Scientist: The target is the UPF0102 protein AMLFYP55_00337 from Akkermansia: MYGELAAASFLRGEGFSVLRRNWRPVRGGELDLVCRDGNCLVFVEVKTRTGNSYGGARRAVDARKRALIRRGAAEWLRQLPEPVPSRYDIVEVLYREGKPPEFRHIRGAFREKDLPAS

The starting binder is an antibody Fv: VH: QVQLQQSGPRLVRPSQTLSLTCAISGDSVSRKGVYWSWIRQSPSRGLEWLGRTFNLPGSTDDYAVSVKSRITVNPDTSRNQFTLQLNSVTPEDTALYYCAREGLIKLLGPFPMDYWGQGTLVTVSS VL: QSALTQPASVSGSPGQSITISCTGTSSDVRNLNEVSWYQQHPDKAPKVLLYEVSNRPSGVSSRFSGSKSGNTASLTISGLQAEDQADYHCSSTTIGFEEVFGGGTKLTVL

A model of the two together, with the target as the first chain:
């Protein structure tokens, strides 16, 4: 089971619909998960970790990855028949041997104005 | 009014390719936010979704795992239709085949099958 | 086996309410957020009754309603009428973006 599949299953448990995984439009960009939370489109970045992470630093989504996310989101939104509210979330997935995965869902983890222009 | 009209052979020999066509009126096969799919129905398996063509650039079509190695769903914009090709058929592929529109719902899913073709009974037999 | 389990048959008398269940049996269909329900009369294509658990498309009677709890979705038909006698199918989208159908439920109106 890969982290993106685990995150997708977790988000369904929180009431989300998962619309796509690993979407890489031809004009550039990439999205780990595209989801819907009620009437809001949610672009989810999945971060996978392993081990026993007491005090482990969360890694920020670097500027290059954020640019890819912004471009992917723009391409998805351009294809919609009408505009919808959207946001960006992070799901962290922690794997430990012999244990079920643990999840941290960070709603509204970053805003479009915090993403580099592509 | 959206209508789906199916055509294709009713008898196919084992090992051959099953080809069915679904012509669309009242909608466009290339319309954004709508998917076009094939479903089949048999007494032993009930309704079985086979696959859809995915009309977003940069995405691949989705196929049921049970037929993924043998199936292709193709849009044809010039004729406003889409086709099913199922290779290497066996008698277990005998079924009533339907085409359907997976309708536009907010944010491109989830996708009820809101318009269905009339159905084509296909027998696979020597 | 089907990832969605439905009872094979249910029956009711005119005017009664009946409920048909649809239970997800695998992790691929957990939480059933994308459940749709279809009515199928003999020799006809299925017709969508509900989508996203409880939404009715235009033209579908309010006698049809839907709900879910955990891994079980339910279709309720109130004020049962003779023309409700049909097969009823649930469907859901899997994690892998496949559509799966339940085995179907034959409703008999007595």
């Amino acid at each position: 089971m890969y982290g993106e599949l685990a995150a997708a299953s977790f988000l369904r448990g929180e009431g989300f619909s998962v619309l796509r995984r690993n979407w890489r439009p031809v004009r550039g960009g990439e999205l780990d998960l595209v989801c819907r939370d009620g009437n809001c489109l949610v672009f989810v970045e999945v971060k996978t970790r392993t081990g026993n992470s007491y005090g482990g630093a969360r890694r920020a989504v670097d500027a290059r990855k954020r640019a890819l996310i912004r471009r992917g989101a723009a391409e998805w939104l351009r294809q919609l028949p009408e505009p919808v509210p959207s946001r960006y979330d992070i799901v962290e997935v922690l794997y430990r041997e012999g244990k079920p995965p643990e999840f941290r869902h960070i709603r509204g983890a970053f805003r479009e104005k915090d993403l580099p222009a592509s | 009014q959206v209508q789906l009209q199916q055509s294709g052979p009713r008898l196919v020999r084992p090992s051959q390719t099953l080809s069915l066509t679904c012509a669309i009126s009242g909608d466009s096969v290339s319309r954004k936010g709508v998917y076009w799919s094939w479903i089949r129905q048999s007494p032993s398996r009930g309704l079985e979704w086979l696959g859809r063509t995915f009309n977003l650039p940069g995405s691949t079509d989705d196929y049921a795992v049970s037929v993924k190695s043998r199936i292709t769903v193709n849009p044809d914009t010039s004729r406003n239709q889409f086709t099913l090709q199922l290779n290497s058929v066996t008698p277990e592929d005998t079924a009533l085949y339907y085409c359907a529109r997976e309708g536009l719902i907010k944010l491109l899913g989830p996708f009820p099958m809101d318009y269905w073709g009339q159905g084509t009974l296909v027998t696979v037999s020597s | 086996q089907s990832a969605l389990t439905q009872p094979a048959s249910v029956s009711g008398s005119p005017g009664q309410s009946i409920t048909i269940s649809c239970t997800g049996t695998s992790s691929d269909v957990r939480n059933l957020n994308e459940v749709s329900w279809y009515q199928q009369h003999p020799d006809k294509a299925p017709k969508v009754l509900l989508y996203e658990v409880s939404n009715r498309p235009s033209g579908v009677s309010s006698r049809f309603s839907g709900s879910k709890s955990g891994n079980t979705a339910s279709l309720t038909i109130s004020g049962l009428q003779a023309e409700d006698q049909a097969d009823y199918h649930c469907s859901s989208t899997t994690i892998g973006f496949e559509e799966v159908f339940g085995g179907g439920t034959k409703l008999t109106v007595l």

Where do they meet?

Colleague: The light chain lies against the target's helix at S9 and R12, the heavy chain reaches the helix at W76 and Q79, and both touch the strands carrying R20 and R36. Binder residues take H: or L: and are numbered sequentially along each chain; target residues have no prefix. All structures and binding effects here are computed, not measured.

Scientist: H:F54 rests against R20, and H:G109 grazes L19 and R36. Is a mutant with H:F54→D and H:G109→W predicted to bind more strongly?

Colleague: No, it appears to bind far more weakly, so the start remains the running best. No reliable pose emerges. Lost aromatic packing or crowding by tryptophan could each be responsible.

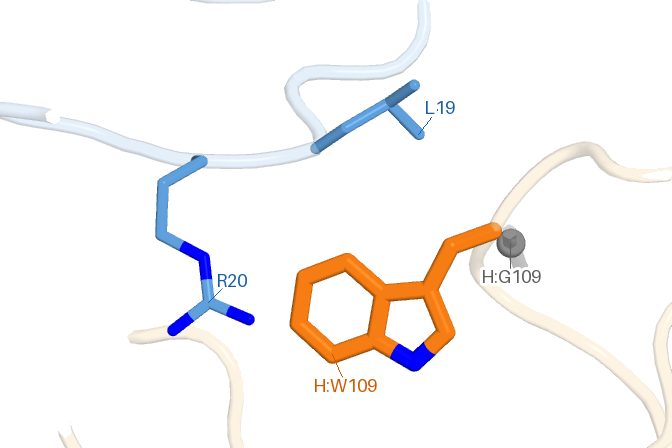
H:G109→W near target L19 and R20, with the old residue gray, the new one orange and the target's residues blue. Throughout, dashed lines are the polar contacts of just the one model drawn; the discussion ignores those that don't recur across predictions.

Scientist: Take H:G33→L with L:F97→Q. The glycine has no lasting contact, while the phenylalanine covers V18 through R21. I need something at least as good as the running best. Does this clear that bar?

Colleague: Yes, it is predicted to surpass it, and both mutations carry forward. H:L33 packs against W76, Q79 and L80, and H-bonding links L:Q97 to the V18 backbone. Either the added hydrophobic packing or the polar contact could explain the gain.

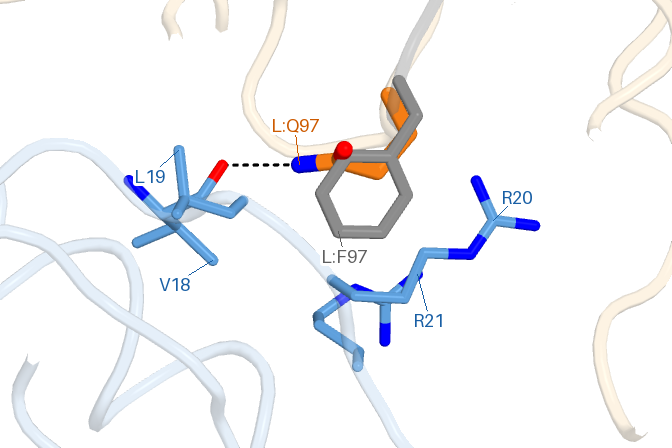
L:F97→Q beside target V18, L19, R20 and R21.

Scientist: L:D28 brushes R12, and L:I95 sits against A8, S9 and R12. Would L:D28→T with L:I95→E tighten or loosen the grip?

Colleague: Loosen it, by prediction, so neither stays. L:T28 makes no stable contact, and L:E95 hydrogen-bonds to S9 but leaves A8 and R12. Despite new contacts elsewhere, backbone hydrogen bonds from L:N33 to F16 and L:T93 to R12 disappear. Glutamate may cover this helix less well than isoleucine.

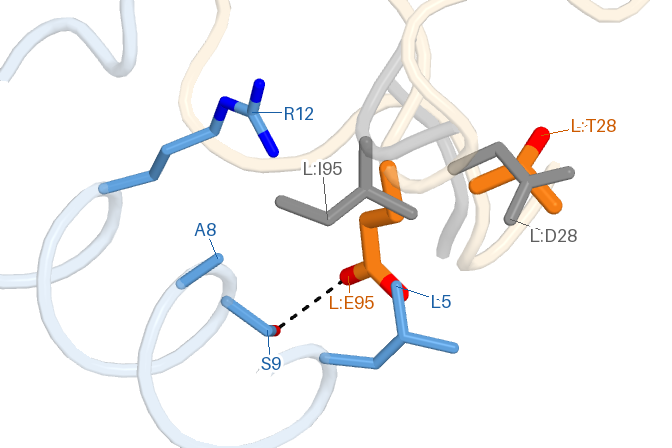
L:I95→E and L:D28→T with target L5, A8, S9 and R12.

Scientist: H:P57 makes a backbone hydrogen bond to W23. Would H:P57→E be preferred over the running best?

Colleague: Yes, it is predicted to bind better and becomes the running best. H:E57 forms a salt bridge with R78 and a backbone hydrogen bond to Q79, which H:K32 now bonds to as well. These gains apparently outweigh the nearby negative charge of E75 and some lost contacts elsewhere.

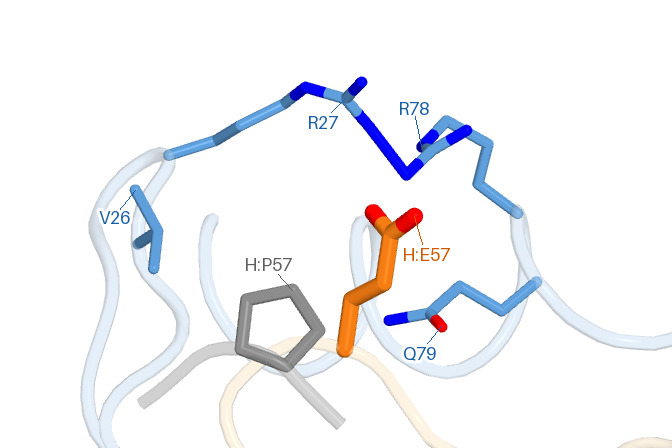
H:P57→E among target V26, R27, R78 and Q79.

Scientist: H:L33 now touches W76 and L80, while L:T94 skims R12. Does H:L33→I with L:T94→H favour or disfavour binding?

Colleague: It disfavours predicted binding, and both are dropped. H:I33 keeps L80 but loses W76, and L:H94 finds no steady partner. Isoleucine branches closer to the backbone and may fit less well, though the histidine could share the blame.

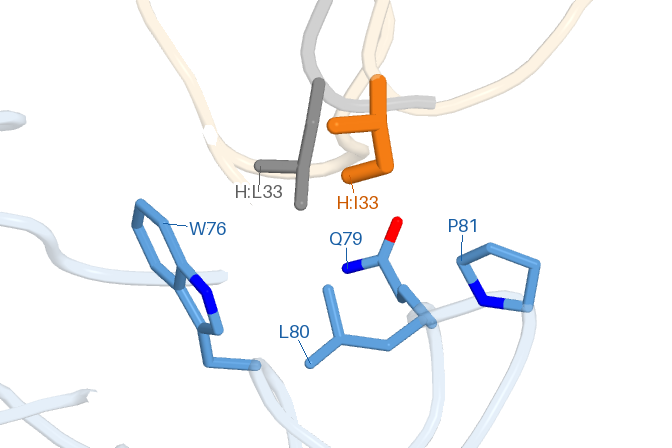
H:L33→I near target W76, Q79, L80 and P81.

Scientist: L:I95 leans on S9 and R12. Does L:I95→P undermine what the running best does well?

Colleague: Yes, it undermines the modelled binding, so isoleucine stays. Proline touches the same residues, so those contacts don't explain the loss. Its ring may constrain the loop unfavourably, and H:R52 now lies near the similarly charged R20.

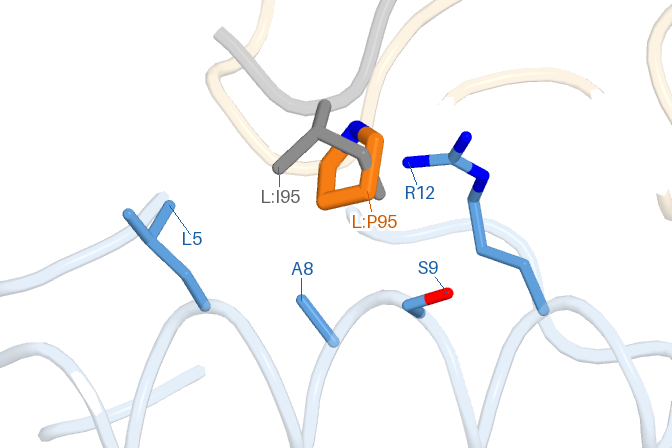
L:I95→P beside target L5, A8, S9 and R12.

Scientist: H:F54 still meets R20, and H:L104 has no regular target contact. Is H:F54→W with H:L104→R predicted to bind more strongly?

Colleague: Yes, it appears to, and both join the running best. H:W54 spans R20 and W76, and H:E57 gains a salt bridge to R27, although H:T60 loses its backbone bond to R20. H:R104 has no steady contact either. The larger ring is a plausible contributor, but this pair cannot assign credit.

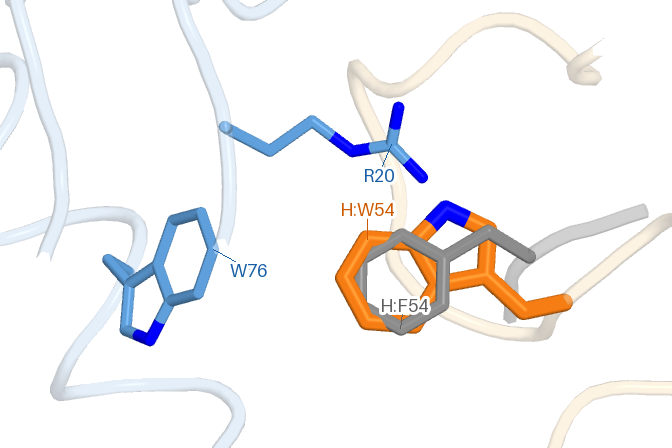
H:F54→W with target R20 and W76.

Scientist: H:G58 has a backbone hydrogen bond to W23. Does H:G58→Q at least match the running best?

Colleague: No, its predicted binding falls far short, so glycine stays. Glutamine packs against W23 without that bond, and the hydrogen bonds from H:S59 to W23, H:E57 to Q79 and L:E34 to S17 also go. The loop probably needs glycine's small size or backbone freedom.

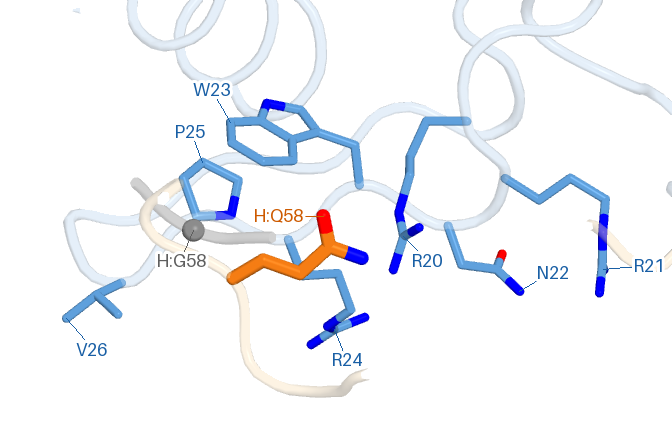
H:G58→Q along target R20 through V26.

Scientist: L:Q97 hydrogen-bonds to the backbone of V18 and L19. Would L:Q97→M tighten or loosen the grip?

Colleague: Neither is expected, and glutamine is retained. Methionine lies against the same residues, while the H:E57 bridge to R27 is lost. Nonpolar packing seems able to substitute for the hydrogen bonds here.

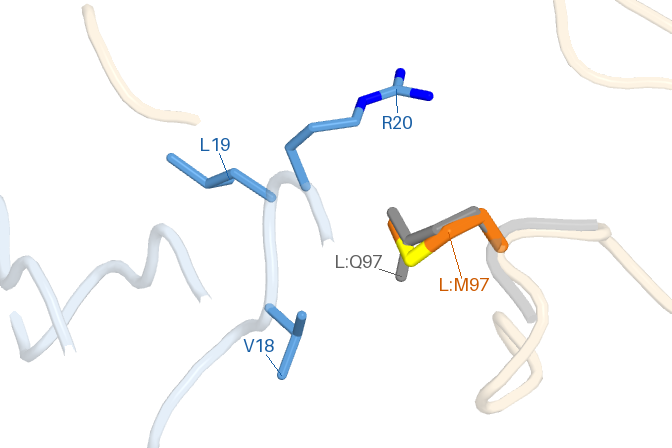
L:Q97→M beside target V18, L19 and R20.

Scientist: H:L107 nestles against P81, E82 and V84, and H:G109 just reaches R36. Would H:L107→I with H:G109→S be preferred for engaging the target?

Colleague: No, the running best is predicted to bind far better and stays. H:I107 keeps the same partners and H:S109 has no persistent contact, which hardly explains so large a loss. Altered branching or the loss of glycine might strain the loop.

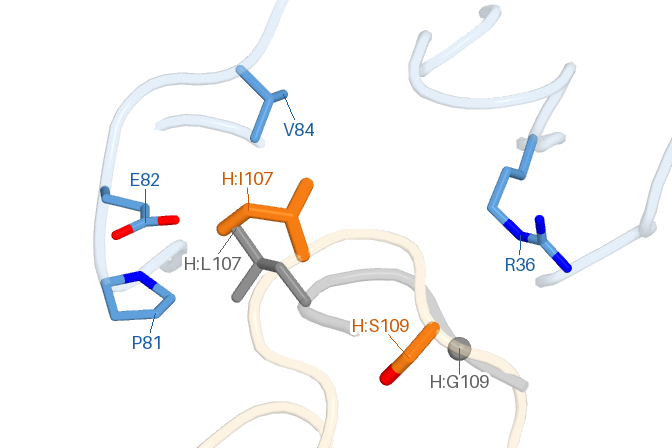
H:L107→I and H:G109→S with target R36, P81, E82 and V84.

Scientist: H:L56 contacts W23, W76 and Q79, while L:E34 touches and hydrogen-bonds to S17. Does H:L56→Q with L:E34→P favour or disfavour binding?

Colleague: It disfavours computed binding, so neither is kept. H:Q56 holds only W23, L:P34 loses S17, and the H:K32 bond to Q79 and H:E57 bridge to R27 vanish. Both reduced hydrophobic packing and lost polar contacts could matter.

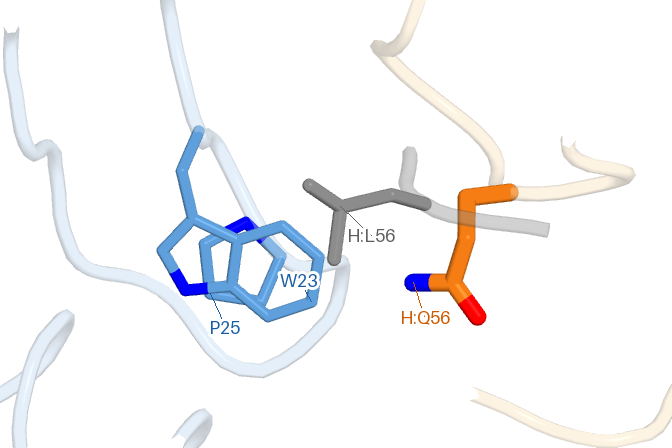
H:L56→Q near target W23 and P25, with the old binder overlaid on the new pose.

Scientist: L:D28 has only a glancing contact with R12. Does L:D28→E undermine the running best?

Colleague: No, it keeps pace in predicted binding, though aspartate stays. The longer acid still only grazes R12, suggesting a peripheral position.

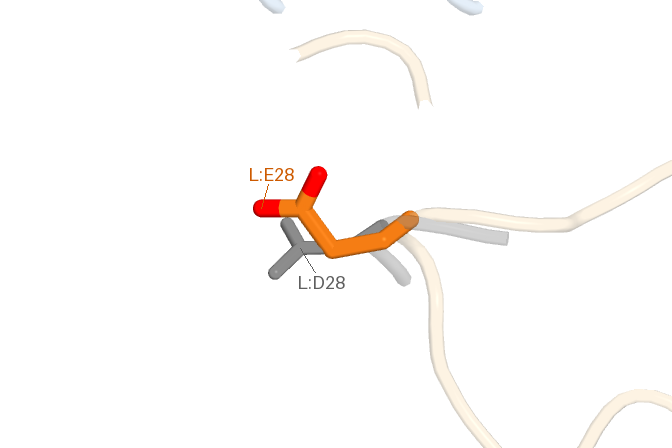
L:D28→E, with no target residue close enough to draw.

Scientist: H:K32 hydrogen-bonds to Q79. H:E57 bridges R27 and R78, sits near E75 and has a backbone bond to Q79. Is H:K32→L with H:E57→L predicted to bind more strongly?

Colleague: No, it appears weaker and is set aside. H:L32 merely brushes Q79 and P81. H:L57 keeps the backbone bond but cannot form salt bridges. Losing these polar interactions probably costs more than relieving repulsion from E75 returns.

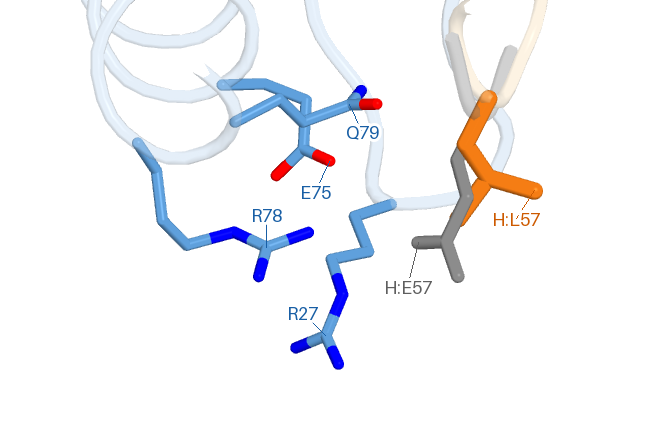
H:E57→L among target R27, E75, R78 and Q79.

Scientist: H:W54 lies against R20 and W76. Does the reversal H:W54→F meet the bar set by the running best?

Colleague: Yes, it is predicted to match it, and tryptophan stays. Phenylalanine keeps R20 but loses W76, and the H:E57 bridge to R27 goes, while H:T60 regains its backbone bond to R20. Either ring seems adequate. That hints that H:L104→R contributed to the earlier gain, though no direct contact explains how.

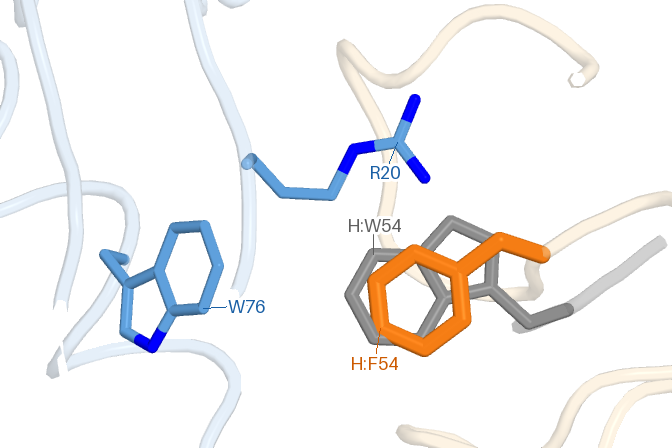
H:W54→F with target R20 and W76.

Scientist: H:L107 rests on P81, E82 and V84. Would H:L107→F tighten or loosen the grip?

Colleague: Loosen it, according to the prediction, so leucine stays. Phenylalanine keeps those partners and adds L80. Touching more residues need not mean fitting better, and the rigid ring may suit this loop's shape less well.

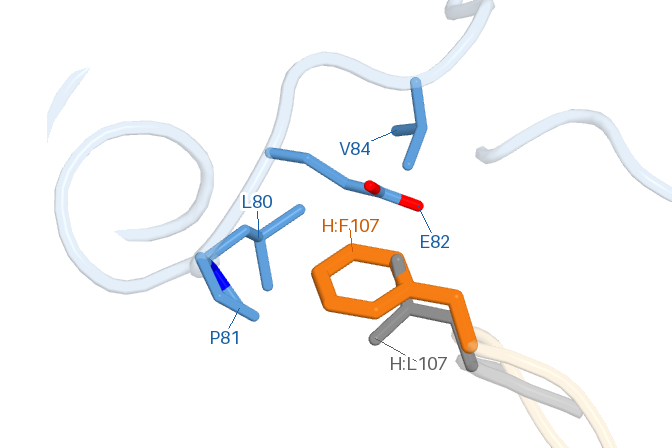
H:L107→F against target L80, P81, E82 and V84.

Scientist: Which design ranks best overall?

Colleague: The one carrying H:G33→L, H:F54→W, H:P57→E, H:L104→R and L:F97→Q: VH: QVQLQQSGPRLVRPSQTLSLTCAISGDSVSRKLVYWSWIRQSPSRGLEWLGRTWNLEGSTDDYAVSVKSRITVNPDTSRNQFTLQLNSVTPEDTALYYCAREGRIKLLGPFPMDYWGQGTLVTVSS VL: QSALTQPASVSGSPGQSITISCTGTSSDVRNLNEVSWYQQHPDKAPKVLLYEVSNRPSGVSSRFSGSKSGNTASLTISGLQAEDQADYHCSSTTIGQEEVFGGGTKLTVL

It is predicted to bind far better than the start, with moderate confidence in the modelled interface.

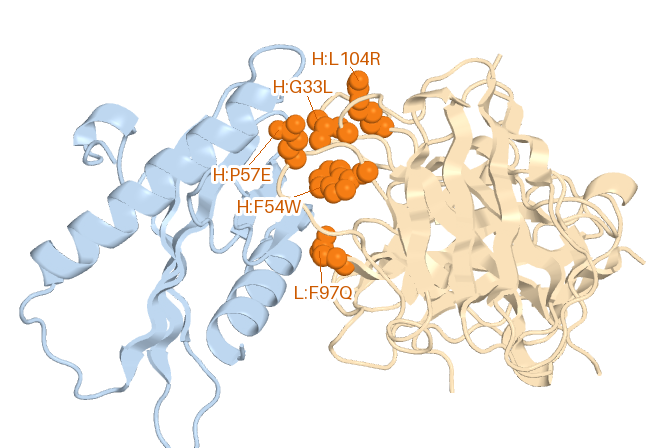
The final complex, with the target pale blue, the binder pale orange and side chains that differ from the start as orange spheres.

Scientist: What does this target want from a binder?

Colleague: The predictions favour hydrophobic packing from W76 to V84, with leucines at H:33, H:56 and H:107, plus phenylalanine or tryptophan at H:54 against R20. They favour glutamate at H:57 facing R27 and R78, and glycine at H:58 beside W23. On the light chain, isoleucine at L:95 suits the helix at S9, and glutamine or methionine at L:97 suits V18 and L19. Salt bridges from H:D62 to R20 and L:E52 to R36 also support the interface, though no mutant tests them.

They argue against glutamine at H:58, proline at L:95 and phenylalanine at H:107. Keeping glycine at H:109 looks prudent, since both mutants replacing it fare far worse, as does preserving the hydrogen bonds from H:K32 and L:E34. Those preferences, like the leucines at H:33 and H:56, rest on paired mutations and are less certain.